The target was a dinitrogenase iron-molybdenum cofactor biosynthesis domain-containing protein from Lutibacter.

Target sequence: MKIAIPTNDRISIAKRTGRAEEFAIYIIEKGEIVALDYQKNTHSHDDGTSEHHHDAHHSHEHGEHNHDELLEIFKDIDVLLVRAIGKHMRATLKKGNINYQLVKIDTISDLIENYLNS

Starting minibinder: QSSLLGANLNAENVSEEQTKDFIENFREASRVMEGESSPLVAARFILEVLSAWIQDEYDIDMPEKKFIEIYRVAAKKHPSVRESLQIIEANQ

Predicted structure:
Amino acid sequence: MKIAIPTNDRISIAKRTGRAEEFAIYIIEKGEIVALDYQKNTHSHDDGTSEHHHDAHHSHEHGEHNHDELLEIFKDIDVLLVRAIGKHMRATLKKGNINYQLVKIDTISDLIENYLNS
Amino acid sequence: QSSLLGANLNAENVSEEQTKDFIENFREASRVMEGESSPLVAARFILEVLSAWIQDEYDIDMPEKKFIEIYRVAAKKHPSVRESLQIIEANQ
Repeated sequence: MKIAIPTNDRISIAKRTGRAEEFAIYIIEKGEIVALDYQKNTHSHDDGTSEHHHDAHHSHEHGEHNHDELLEIFKDIDVLLVRAIGKHMRATLKKGNINYQLVKIDTISDLIENYLNS
Repeated sequence: QSSLLGANLNAENVSEEQTKDFIENFREASRVMEGESSPLVAARFILEVLSAWIQDEYDIDMPEKKFIEIYRVAAKKHPSVRESLQIIEANQ
């Protein structure tokens, strides 16, 4: 099982999913955390490169280049846990057949523990 | 200013469709808080979710004061939204 959680500080869930700096990717086996990785959200990274970064993949004028990159981050996850999610992000997740769930716990470690015990 | 791309979203230009989306998000946040014993805790969570949702939906930053004005538009026609907002306002 793979669980994604948006974060800006690797400690708490980001309130806005689309503008989160990273996604925490938890790998769970037999109810245990076996791996944790952080995936950069490409729209918000400040890696110092400003050219050619976001124009190679878009086929639409609506800033949807972030859409395809987000689908790559969410590829193979079982659920995205979010505080809030907009209509455009919901449509993106639906297109990628990606499940999401609204959650009320702020601290990521408590959130994962609660999710695994539910 | 009839732009719906969110740069100037306010209580005067929020559409019926946007209000409908607001209500759907209100209901989803309310379901997350089912079983919560504190009406104030539930109302504050719902406010936070809706504020974050609108800012994410329209890719904008919105002060809470401006968001509350939009919240009131939805509250006019929807008693459950009005009740939740009244709990917030009563505990300021």

All structures and effects on binding here were computed from predicted models of the interface, not measured.

## Round 1: D56->P

The binder substitution D56->P was predicted to be strongly deleterious. In helix 2, D56 had formed a salt bridge with target R16 and a hydrogen bond to the target's G18 backbone. Proline kept only the packing against R16. Its neighbours Q55 and E57 also lost hydrogen bonds to the target, suggesting that proline distorted the helix.

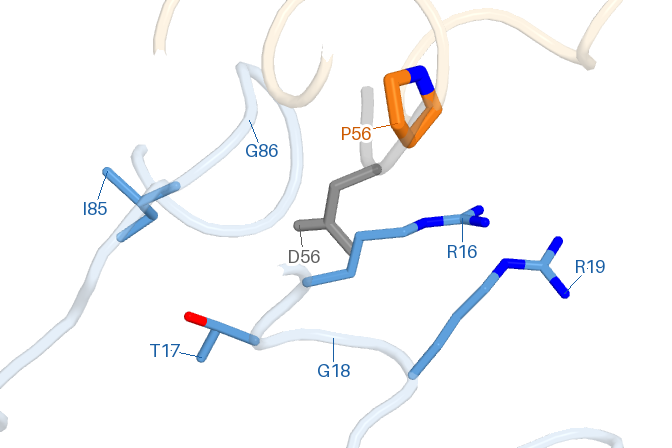
D56->P near target R16 and G18, with the old side chain in gray, the new one in orange and target residues in blue. Throughout, dashed lines are the polar contacts of just the one model drawn; some don't hold up in repeat predictions, and the text doesn't count them.

## Round 2: D56->I

With D56->I, predicted affinity was lower than for the baseline, still the starting design. Isoleucine lay against target R16 and A84 but could not supply aspartate's polar bonds, and binder A52, Q55 and I60 lost contacts too. Hydrophobic packing was apparently a poor exchange here.

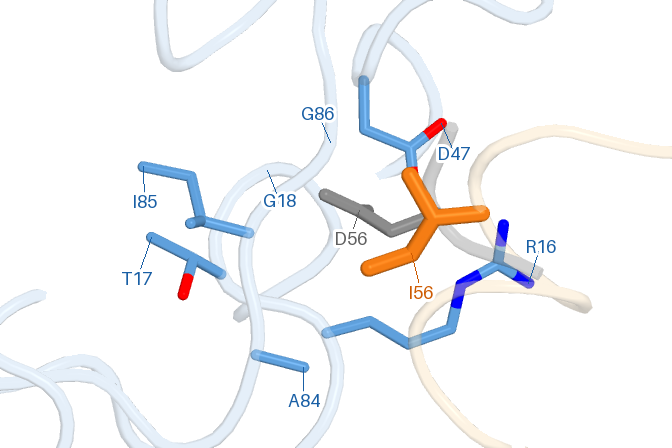
D56->I beside target R16, G18 and A84.

## Round 3: F45->H and D56->Y

The modelled interface deteriorated sharply when F45->H was paired with D56->Y. In helix 2, F45 had rested against target R83 and K104, while D56 held target R16 and G18. The variant could not be placed reliably, so its contacts were unknown, as was each substitution's share of the damage.

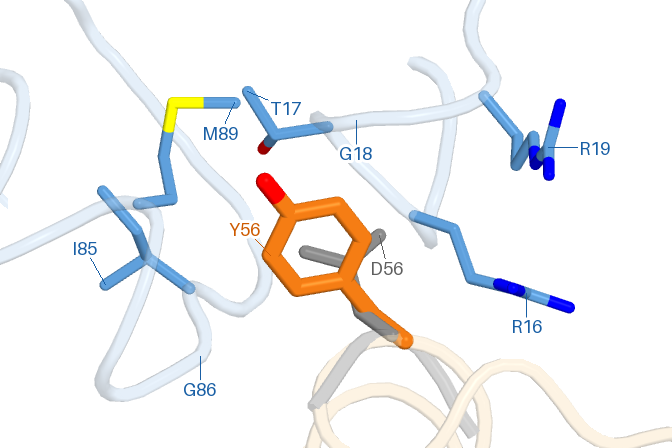
D56->Y, overlaid on the baseline pose, near target R16, G18 and G86.

## Round 4: D21->P and D59->H

Together, D21->P and D59->H gave much lower predicted affinity. Binder D21 in helix 1 had formed a salt bridge with target K87, and loop residue D59 had paired with target R16 and R19. No dependable binding mode emerged. Lost charge pairing, a proline within a helix, or both could have been responsible.

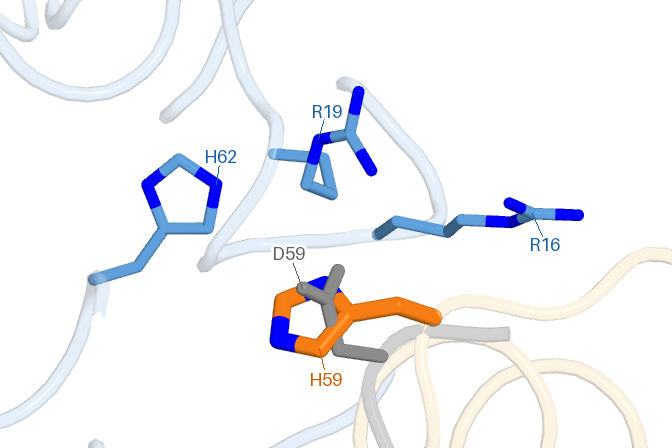
D59->H with target R16, R19 and H62.

## Round 5: I60->Q

I60->Q was predicted to be deleterious. The backbone of this binder loop residue had hydrogen-bonded to target R16, whereas glutamine only grazed that arginine. The side chain may have mattered indirectly, by shaping the loop.

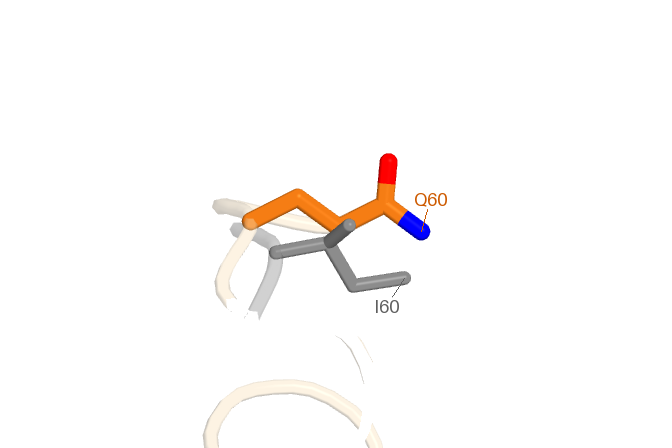
I60->Q, with no target residue near enough to be drawn.

## Round 6: N25->D and F45->W

Under N25->D and F45->W, the modelled interface deteriorated. In helix 1, position 25 traded its hydrogen bond with target R90 for a salt bridge, and W45 still covered target R83 and K104. Binder D21 and W53 gained contacts, but binder E48 lost its salt bridges to target K15 and R83. That loss may have outweighed the gains, though it could not be assigned to either substitution.

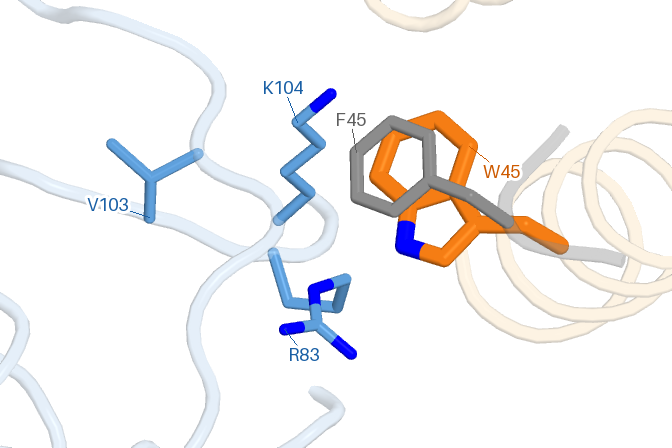
F45->W next to target R83, V103 and K104.

## Round 7: V32->Q

Predicted affinity was far lower after V32->Q. This helix 1 valine had packed against target L102 and K104, and with glutamine the binder's placement became uncertain. A leucine and the aliphatic stem of a lysine probably favored a compact, nonpolar partner.

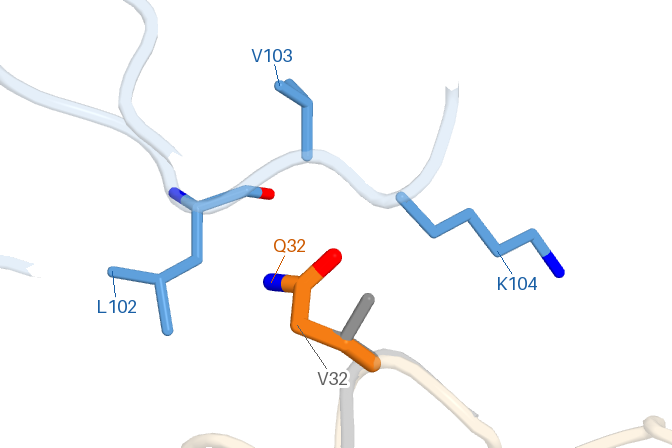
V32->Q, superimposed on the baseline pose, by target L102, V103 and K104.

## Round 8: V32->D and Q55->W

The combination of V32->D and Q55->W was predicted to be highly deleterious. Q55, in binder helix 2, had met target R16 through packing and a backbone hydrogen bond. The new complex was too uncertain to interpret. Another polar residue at position 32 fitted the previous round's explanation, but the tryptophan could also have contributed.

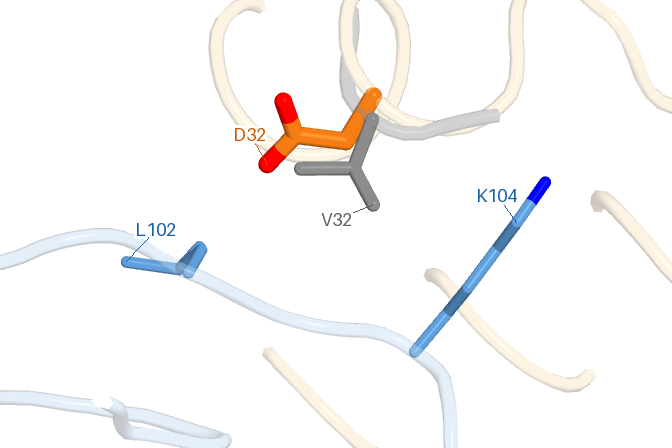
V32->D, laid onto the baseline pose, near target L102 and K104.

## Round 9: V49->Y and D56->S

V49->Y with D56->S lowered predicted affinity. In helix 2, V49 had touched target R83, and tyrosine extended that contact to A84 and L102. Binder E57 also gained a salt bridge with target K87. Serine, however, only brushed the target, so the added contacts may have failed to make up for those of D56.

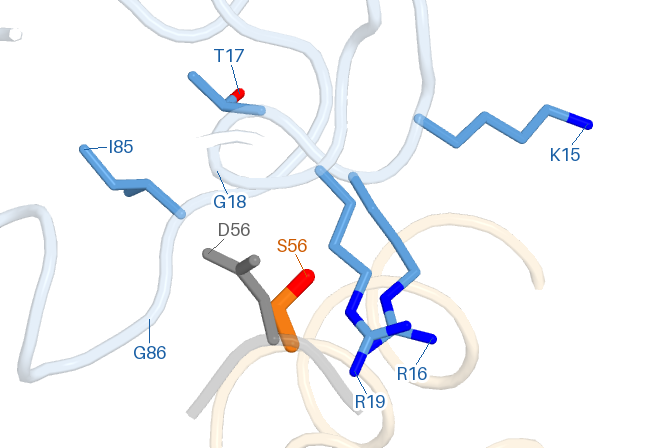
D56->S among target K15, R16, G18 and G86.

## Round 10: A52->E

The modelled interface deteriorated greatly with A52->E. Both side chains packed against target K15 from helix 2, so the contacts did not explain the result. Glutamate formed no salt bridge with that lysine, and the position may simply have suited a small residue.

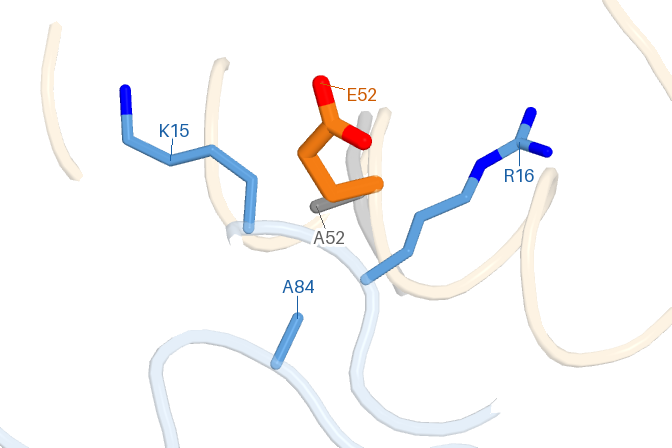
A52->E alongside target K15, R16 and A84.

## Round 11: N25->Q and V49->D

Introducing N25->Q and V49->D left predicted affinity much lower. Binder N25 had hydrogen-bonded to target R90 and binder V49 had leaned on target R83, but the variant had no trustworthy placement. Partly burying a carboxylate at position 49 could have been costly, although this round did not separate the substitutions.

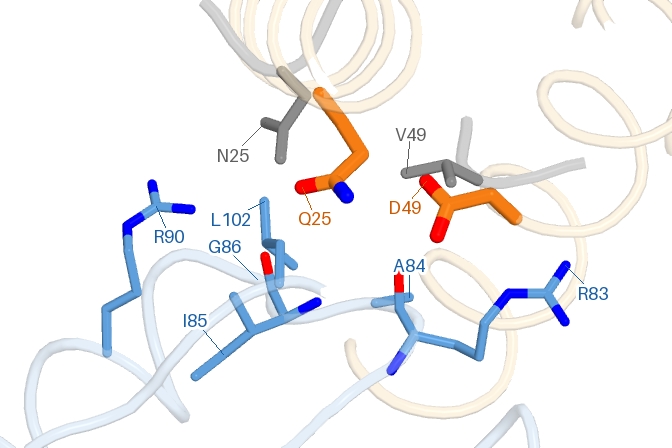
V49->D and N25->Q with target R83, A84, R90 and L102.

## Round 12: E57->Q

The modelled interface improved greatly with E57->Q, and this variant became the baseline. Like glutamate, glutamine in helix 2 packed against target G86 and K87 and hydrogen-bonded to the K87 backbone. Binder D56 gained packing against target G86, a small change that hardly explained so large an effect. E57 had lacked a salt bridge in the starting design, so a neutral amide may have made the same contacts at a lower cost in shedding water.

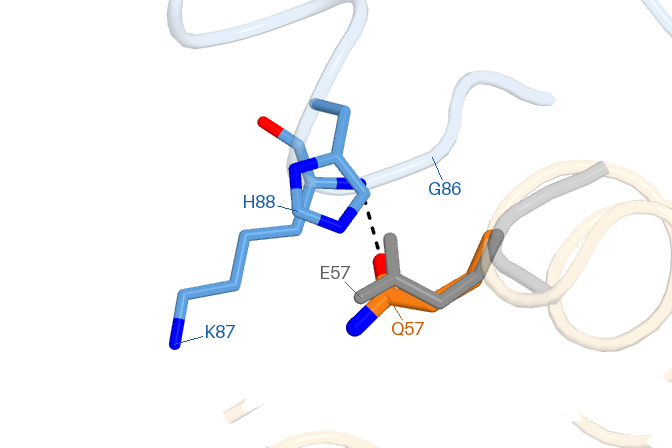
E57->Q beside target G86, K87 and H88.

## Round 13: E28->W

On the new baseline, E28->W was predicted to be strongly deleterious. From helix 1, E28 had made a salt bridge with target R90, a hydrogen bond to target Y100 and a packing contact with target L102. Tryptophan retained only the last, suggesting that the polar bonds mattered more than bulk.

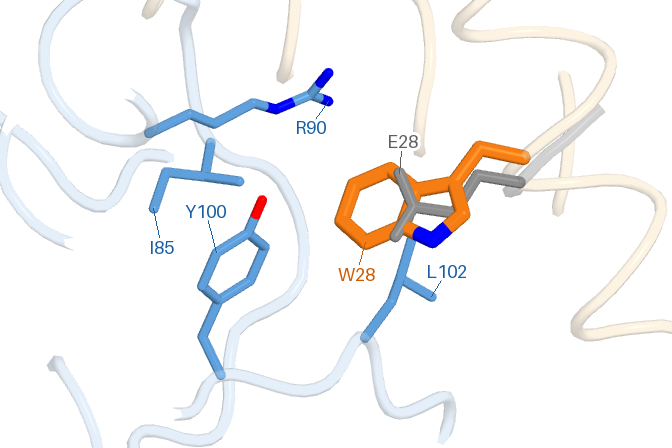
E28->W near target R90, Y100 and L102.

## Round 14: W53->Y

W53->Y made predicted affinity far lower. The helix 2 tryptophan had only skimmed target A84, I85 and G86. Tyrosine packed against G86, while binder D56 lost its own packing there. Tyrosine may have displaced D56, or tryptophan may have supported the binder's fold in ways its sparse target contacts did not reveal.

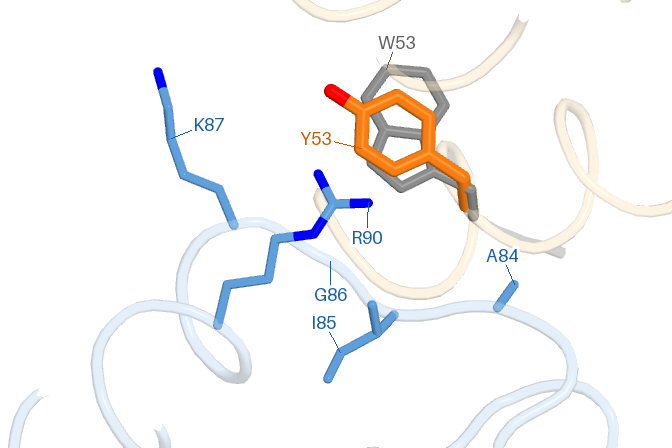
W53->Y by target A84, I85 and G86.

## Round 15: E48->L and D59->R

With E48->L and D59->R, the modelled interface deteriorated severely. E48 in binder helix 2 had paired with target K15 and R83, and binder D59 with target R16 and R19. The variant found no convincing binding mode. Removing these acids and adding a positive charge plausibly spoiled the match to a basic surface, but neither substitution was tested alone.

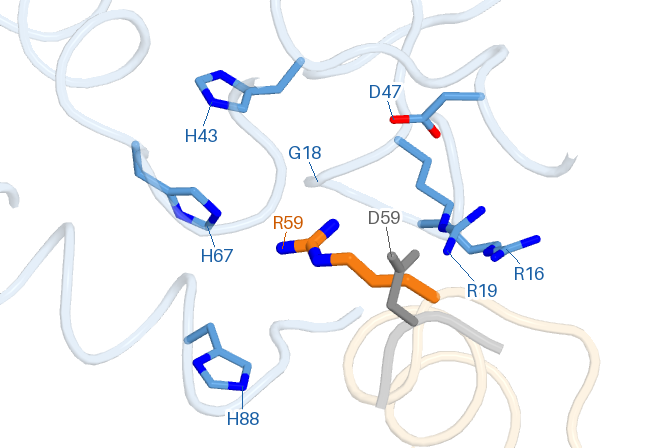
D59->R with target R16, G18 and R19.

## Round 16: N25->Q and S51->Y

Predicted affinity was higher with N25->Q and S51->Y, and both joined E57->Q in the baseline. Binder Q25 kept the hydrogen bond to target R90, while position 51 in helix 2 had no consistent target contact before or after. Relative to the previous baseline, binder D56 gained a salt bridge to target R16, one also seen in the starting design. The benefit may have been indirect and could not be credited to either substitution. The tolerance of Q25 here did point toward V49->D as the likelier problem in round 11.

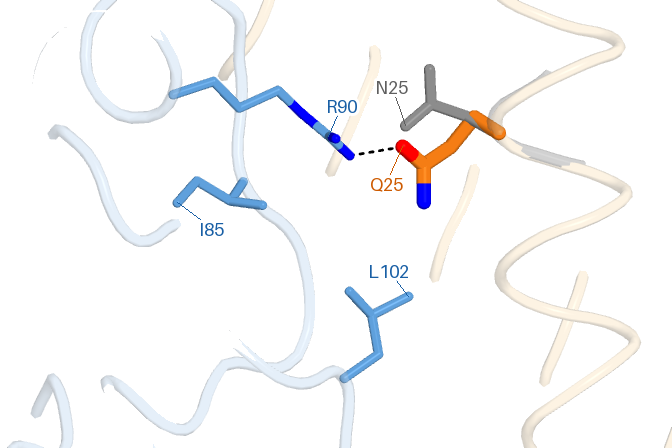
N25->Q near target I85, R90 and L102.

## Round 17: D56->Y

D56->Y, this time alone, was predicted to be highly deleterious. In the baseline, binder D56 had combined its salt bridge to target R16 with hydrogen bonds to the target backbone at G18 and G86. With tyrosine, the complex could not be modelled reliably. A large, neutral ring seemed ill suited to replacing a short carboxylate.

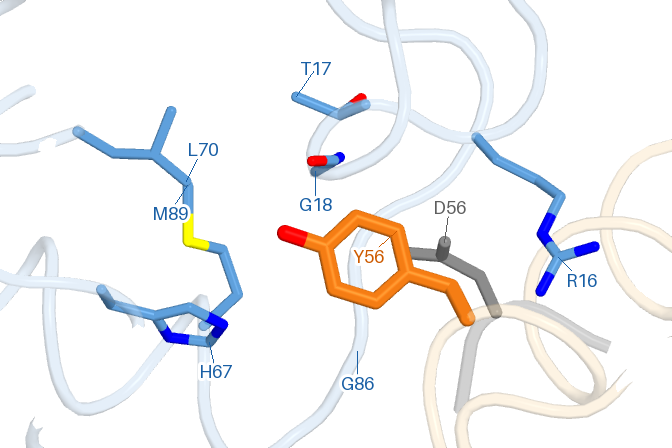
D56->Y among target R16, G18 and G86.

## Round 18: I60->P

After I60->P, predicted affinity was much lower. Proline kept the loop's backbone hydrogen bond to target R16 and added packing against target R19, while binder F45 reached target V103. However, binder Q55 lost its backbone hydrogen bond, and binder D56 lost its salt bridge and its packing against target G86. As with glutamine, an altered loop shape may have disturbed the grip around R16.

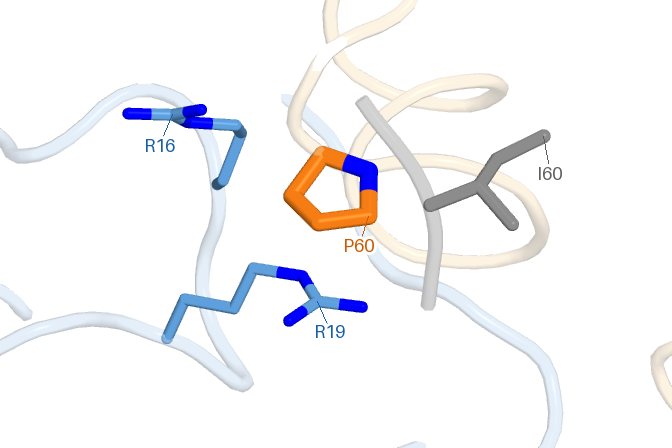
I60->P next to target R16 and R19.

## Round 19: D56->T

The modelled interface deteriorated sharply with D56->T. Threonine made only glancing contacts with target K15, R16, A84 and G86 in place of aspartate's polar network. Binder E28, V32 and V49 lost packing contacts, although binder F45 gained one with target L102. Similar size was apparently not enough without the carboxylate.

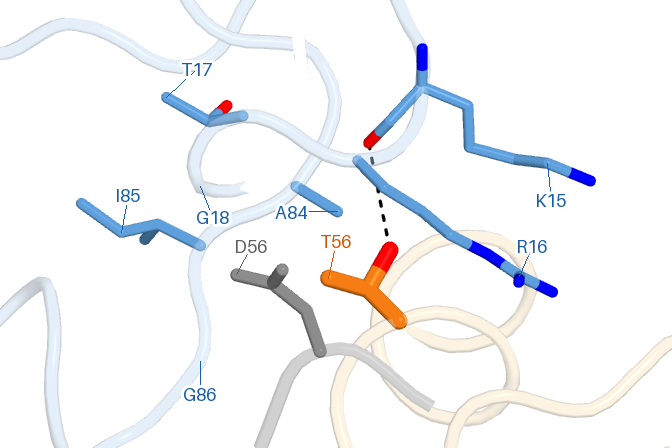
D56->T beside target K15, R16, A84 and G86.

## The final design and what the predictions favor

The best design came from round 16. It carried N25->Q, S51->Y and E57->Q, with a confidently modelled interface and much higher predicted affinity than the start.

Final sequence: QSSLLGANLNAENVSEEQTKDFIEQFREASRVMEGESSPLVAARFILEVLYAWIQDQYDIDMPEKKFIEIYRVAAKKHPSVRESLQIIEANQ

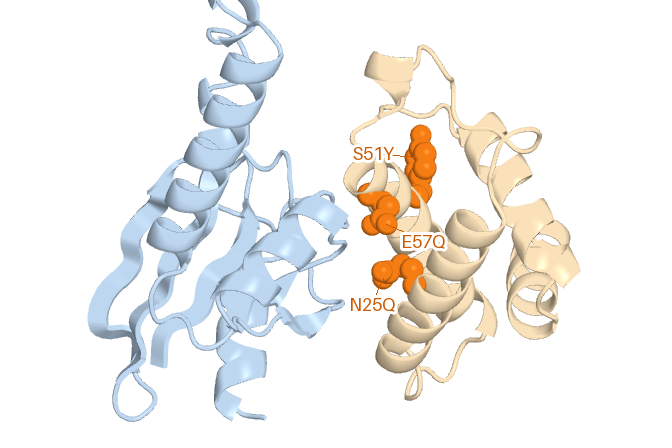
The final complex, with the target in pale blue, the binder in pale orange and the side chains changed by N25->Q, S51->Y and E57->Q as orange spheres.

The predictions favor a binder that meets this target's basic residues with well-placed acids. The clearest case is binder D56, against target R16, G18 and G86, where every replacement tried was predicted to be deleterious. Binder E28 serves target R90 and Y100. Binder E48 pairs with target K15 and R83, and binder D59 and D61 with target R16, although E48 and D59 were changed only in combinations and D61 never was.

Extra negative charge is not favored everywhere: the models prefer neutral glutamine at binder position 57 and alanine at 52. They also favor nonpolar packing from V32, and less certainly F45 and V49, against the target's R83, L102 and K104, along with keeping binder W53 and I60. Binder Q25 and Y51 are supported only as a pair. The changes to avoid are polar residues at 32, proline at 56 or 60, and giving up the polar bonds of E28 or D56 for hydrophobic bulk.